# Nanobody substitutions against a Deinococcus cysteine-rich CPCC domain-containing protein

Target sequence: MTEEEKRACRVCGLLDPPPYFPYGEDGFSWDFDICDCCGVMHGYEDITVEGARAYRQQWLAAGGVWQHPSSQPPPEQWDLQQQLSHIPTPFK

Starting nanobody, numbered sequentially along the chain: QVQLQESGGGLVQAGDSLRLSCAASGRNLNIIYMGWFRQAPGKEREFVAASTRGLKYADSVKGRFTISRNNAKNTVYLQMNSLKPEDTAVYYCVAVFNDGDGTFDYRGLKPYWGQGTQVTVSS

All structures and binding effects below were predicted by a model, and none was measured in an experiment.

## Design 1: Y to R at position 33, R to I at position 107

This design came out far behind the starting sequence in the prediction. The binder's Y33, in CDR1, had rested against target W30 and F32 and hydrogen-bonded to the G43 backbone. Binder R107, in CDR3, had sat near the like-charged target R53. The variant had no reliable pose, perhaps because losing the aromatic ring outweighed any relief of repulsion.

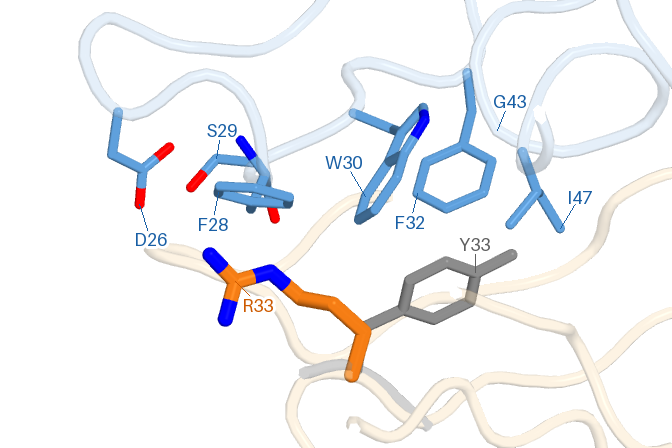
Y to R at position 33, laid onto the starting pose near target W30, F32 and G43, with the old side chain gray, the new one orange and target residues blue. In every panel, a dashed line is a polar contact in that particular model; the text counts only contacts that most of the models share.

## Design 2: R to E at position 107, K to S at position 110

These CDR3 substitutions were predicted to stabilize the complex, and the design became the parent sequence. Binder E107 only grazed target V49, but the charge reversal probably removed repulsion from target R53. Position 110 had no persistent contact before or after, and its contribution was not isolated.

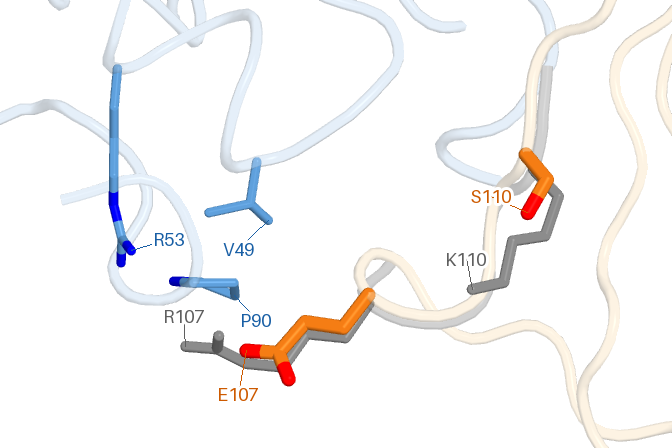
R to E at position 107 and K to S at position 110, with target V49, R53 and P90.

## Design 3: K to F at position 56, N to Y at position 98

The variant was predicted to bind worse than the parent sequence. In CDR2, F56 kept the lysine's contact with target F32 and added D31, although an acidic residue is a poor partner for a nonpolar ring. Position 98, in CDR3, stayed off the target. Framework F37 lost its contact with target M41, which may have contributed.

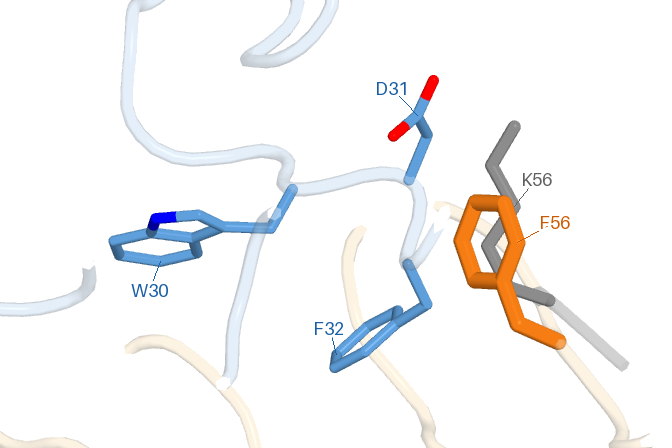
K to F at position 56, beside target W30, D31 and F32.

## Design 4: Y to E at position 33, R to Y at position 53, K to Y at position 56

By the model, this design was much less likely to bind, and its placement was uncertain. It gave up the Y33 ring, the salt bridge from CDR2's R53 to target D26, and the lysine against target F32. All three substitutions also made the binder more negative, which probably suited this acidic surface poorly.

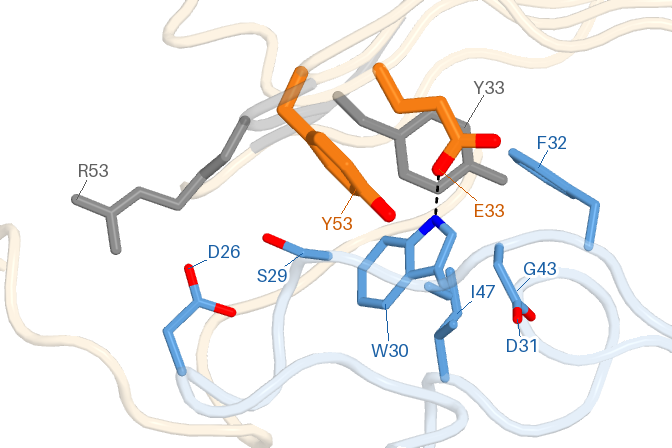
Y to E at position 33 and R to Y at position 53, with target D26, W30 and F32.

## Design 5: K to Y at position 56, Y to R at position 106, P to A at position 111

Together, these were expected to hurt binding severely. In CDR3, Y106 had nestled among target M1, R10, F28, P90 and F91, and P111 had met target T48, while CDR2's K56 lay against target F32. Arginine seemed ill suited to a largely nonpolar patch beside target R10, but no dependable pose emerged to confirm this.

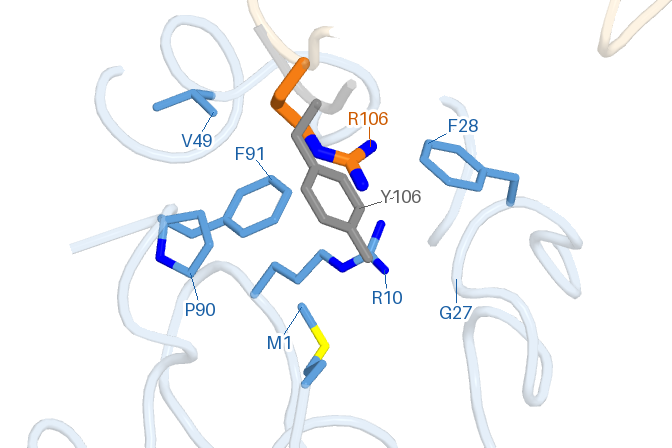
Y to R at position 106, overlaid on the parent's pose among target R10, F28, P90 and F91.

## Design 6: K to N at position 56, F to Y at position 104

Predicted binding was about unchanged, and the parent sequence was kept. Binder N56 still touched target F32, suggesting that this contact needed no positive charge. In CDR3, Y104 preserved an aromatic ring against target F28.

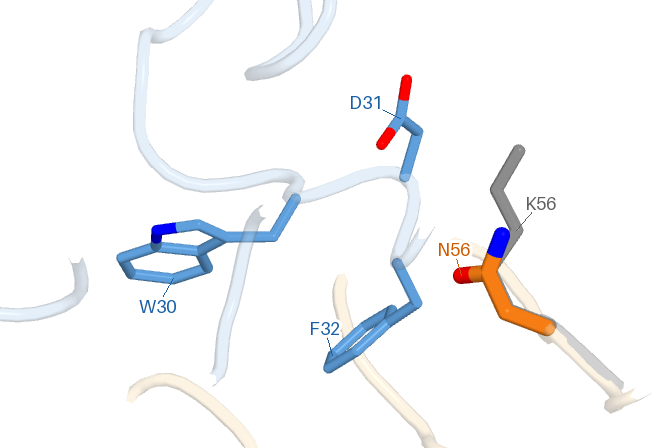
K to N at position 56, beside target W30, D31 and F32.

## Design 7: V to L at position 96, Y to F at position 106, E to F at position 107

These CDR3 substitutions were predicted to destabilize the complex greatly, leaving no trustworthy pose. They enlarged the side chain against target I47, removed the hydroxyl from the ring beside target P90 and F91, and replaced the acid near target V49 with a bulky ring. Crowding or lost polar groups could have been responsible.

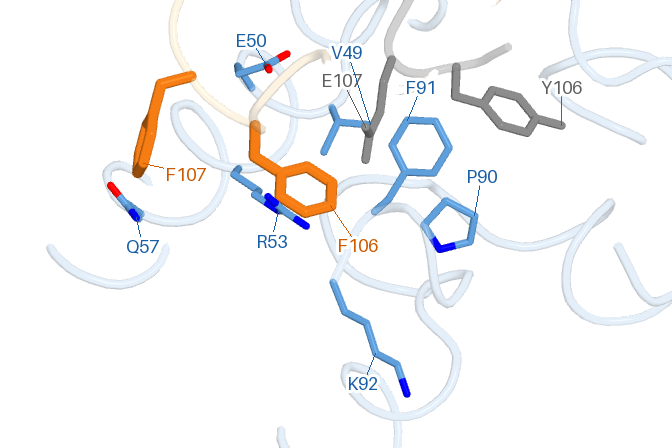
Y to F at position 106 and E to F at position 107, overlaid on the parent's pose near target V49, R53 and F91.

## Design 8: F to Y at position 97, N to G at position 98, L to V at position 109

The design came out ahead in the prediction, and all three CDR3 substitutions entered the parent sequence. The shorter V109 kept target F28 but lost W30, while positions 97 and 98 remained without lasting contacts. Binder I32 gained target F28, binder P111 gained target I47, and binder F37 lost target M41. Smaller residues may have let the loop settle differently, though no substitution could be credited alone.

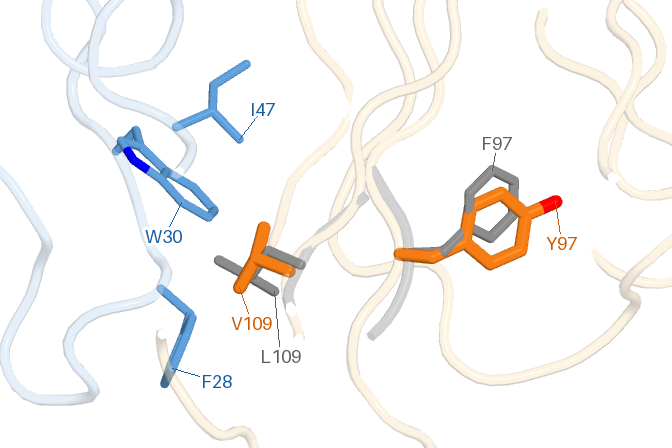
L to V at position 109 and F to Y at position 97, with target F28, W30 and I47.

## Design 9: Y to M at position 33, R to Q at position 53, P to L at position 111

Binding was predicted to be worse than for the new parent sequence. Binder M33 only brushed target W30, F32 and I47 and lacked the hydrogen bond to G43. Binder Q53 reduced the salt bridge with target D26 to a hydrogen bond, L111 scarcely reached target I47 and T48, and T52 lost target F32. The interface appeared looser in several places.

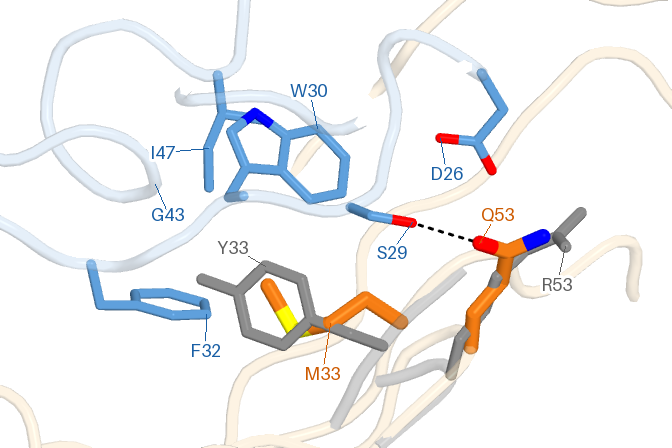
Y to M at position 33 and R to Q at position 53, with target D26, W30, F32 and G43.

## Design 10: K to L at position 56, E to G at position 107

This pair fell far behind in the prediction and could not be placed reliably. Binder K56 had lain against target F32, and E107 now rested on target V49. Glycine removed both that side chain and its charge, but these contacts did not clearly explain so large a loss.

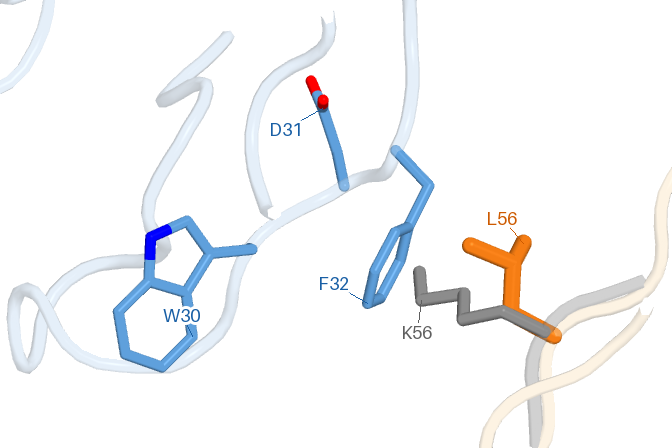
K to L at position 56, overlaid on the parent's pose beside target W30, D31 and F32.

## Design 11: R to W at position 53, Y to T at position 106

The model made this variant far less likely to bind and found no convincing pose. Tryptophan could not replace the salt bridge to target D26, and threonine was probably too short to span target M1, F28, P90 and F91 as tyrosine had.

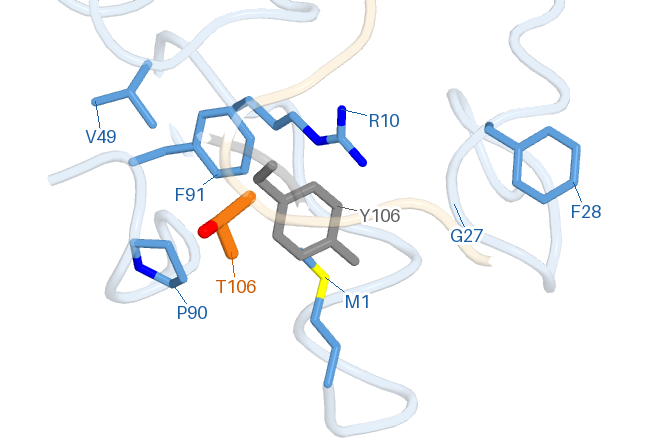
Y to T at position 106, among target M1, F28, P90 and F91.

## Design 12: I to V at position 32, Y to L at position 33, Y to F at position 106

Much worse binding was predicted, with no settled pose. Valine shortened the CDR1 side chain that had touched target F28 and W30, and leucine could not hydrogen-bond to target G43 as tyrosine had. Position 106 lost only its hydroxyl, whose importance could not be separated from the CDR1 changes.

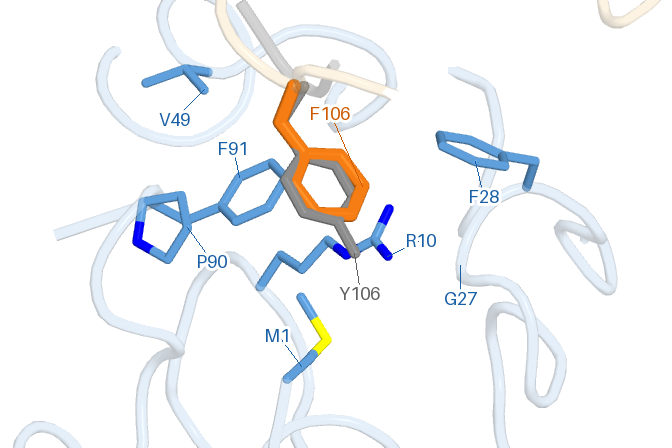
Y to F at position 106, among target M1, F28, P90 and F91.

## Design 13: Y to W at position 33, D to N at position 105, Y to M at position 106

The combination was expected to hurt binding badly, and its pose was unresolved. Binder D105, in CDR3, had only skimmed target F28, so the tyrosines seemed likelier causes. Tryptophan may have fitted poorly beside target W30 and F32, while methionine offered no ring to target F28 and F91.

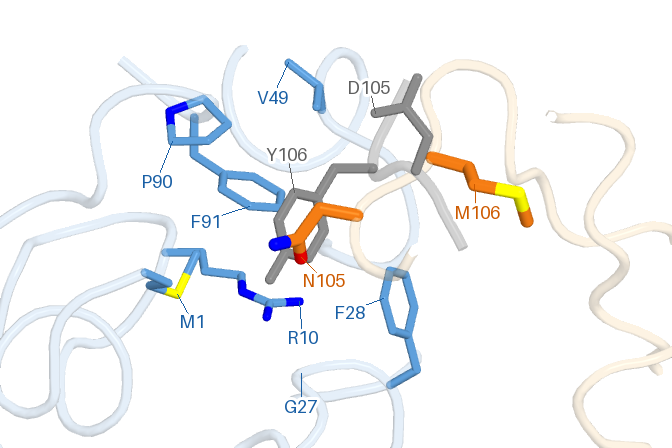
Y to M at position 106 and D to N at position 105, overlaid on the parent's pose near target F28, P90 and F91.

## Design 14: V to L at position 109, P to W at position 111

A large destabilization of the complex was predicted, without a credible pose. Leucine at 109 had already been accommodated against target F28 in earlier parent sequences. Suspicion therefore fell on tryptophan, probably too large for proline's place against target I47 and T48.

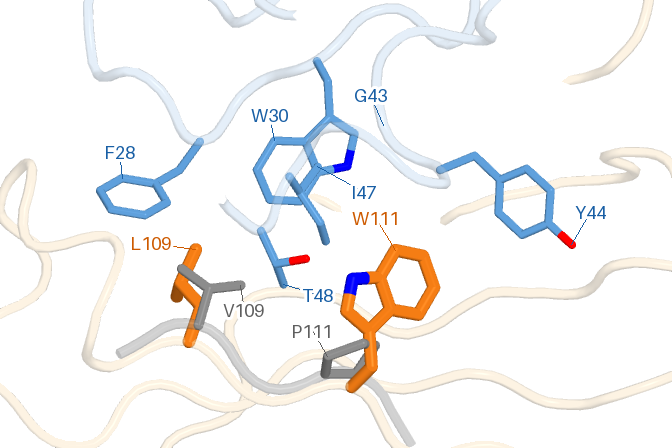
P to W at position 111 and V to L at position 109, with target F28, W30, I47 and T48.

## Design 15: Y to D at position 106, P to L at position 111

In the prediction, this design trailed the parent sequence by a wide margin and had no reliable placement. Aspartate would have put a short, charged group where a ring had met target M1, F28, P90 and F91. Leucine, which had made little contact with target I47 and T48 in design 9, may have added to the loss.

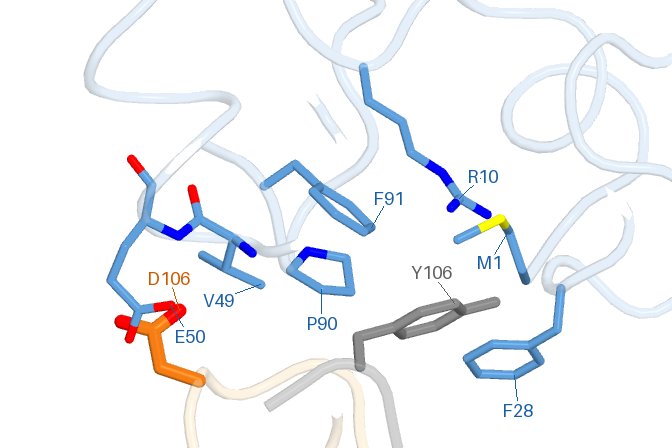
Y to D at position 106, overlaid on the parent's pose among target M1, F28, P90 and F91.

## Design 16: G to Y at position 98, S to K at position 110

The variant was less likely to bind, by the model. Binder Y98 made no lasting contact and K110 only grazed target T48, so contacts explained little. Tyrosine at 98 had also accompanied the loss in design 3, possibly through an effect on loop shape.

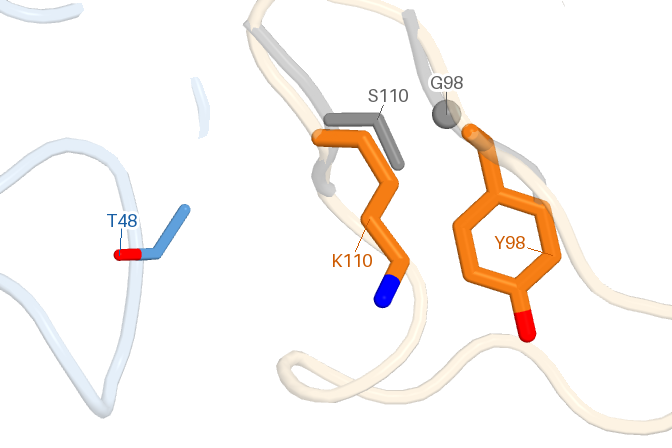
S to K at position 110 and G to Y at position 98, with target T48.

## Design 17: G to K at position 54, P to A at position 111

This design was predicted to bind far better, and both substitutions were kept. Binder A111 retained target I47 but lost T48. In the framework, F37 gained target F32 and M41, and R45 gained a hydrogen bond to the target's G39 backbone. The small alanine may have let the framework sit closer. K54, in CDR2, had no persistent contact but might have complemented the target's negative charge. Neither substitution was tested alone.

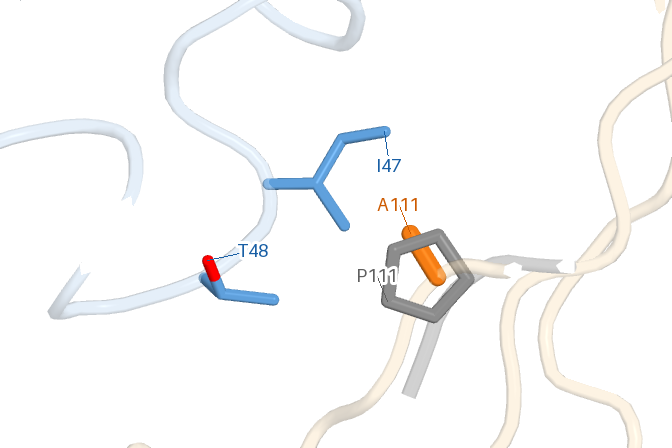
P to A at position 111, beside target I47 and T48.

## The final sequence and what the target favored

Design 17 was the best overall, far ahead of the start in the prediction and with a confidently modelled interface. It carried K54, Y97, G98, E107, V109, S110 and A111.

Final sequence: QVQLQESGGGLVQAGDSLRLSCAASGRNLNIIYMGWFRQAPGKEREFVAASTRKLKYADSVKGRFTISRNNAKNTVYLQMNSLKPEDTAVYYCVAVYGDGDGTFDYEGVSAYWGQGTQVTVSS

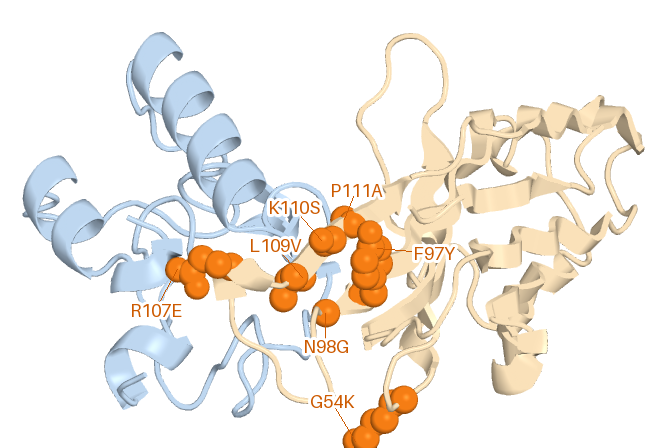
The final complex, with the target pale blue, the binder pale orange and side chains differing from the start as orange spheres.

The predictions favored a binder that covered the target's aromatic residues. Binder Y33 met target W30 and F32 and bonded to the G43 backbone, while binder Y106 occupied the patch around target F28, P90 and F91. Every design replacing either tyrosine fell behind, though always with other substitutions present. Nonpolar binder residues I32, V96, F104 and V109 covered target F28, W30 and I47, and framework F37, F47 and W113 covered target F32, M41 and Y44. Binder R53 and R45 formed salt bridges with target D26 and E45, respectively.

Around that core, the predictions favored glutamate at binder position 107, small residues at 98 and 109 to 111, and lysine or asparagine at 56, all inferred from combined substitutions. They argued against bulk at 111, large hydrophobic residues at 56, positive charge near target R53, and giving up either tyrosine or the salt bridge to target D26.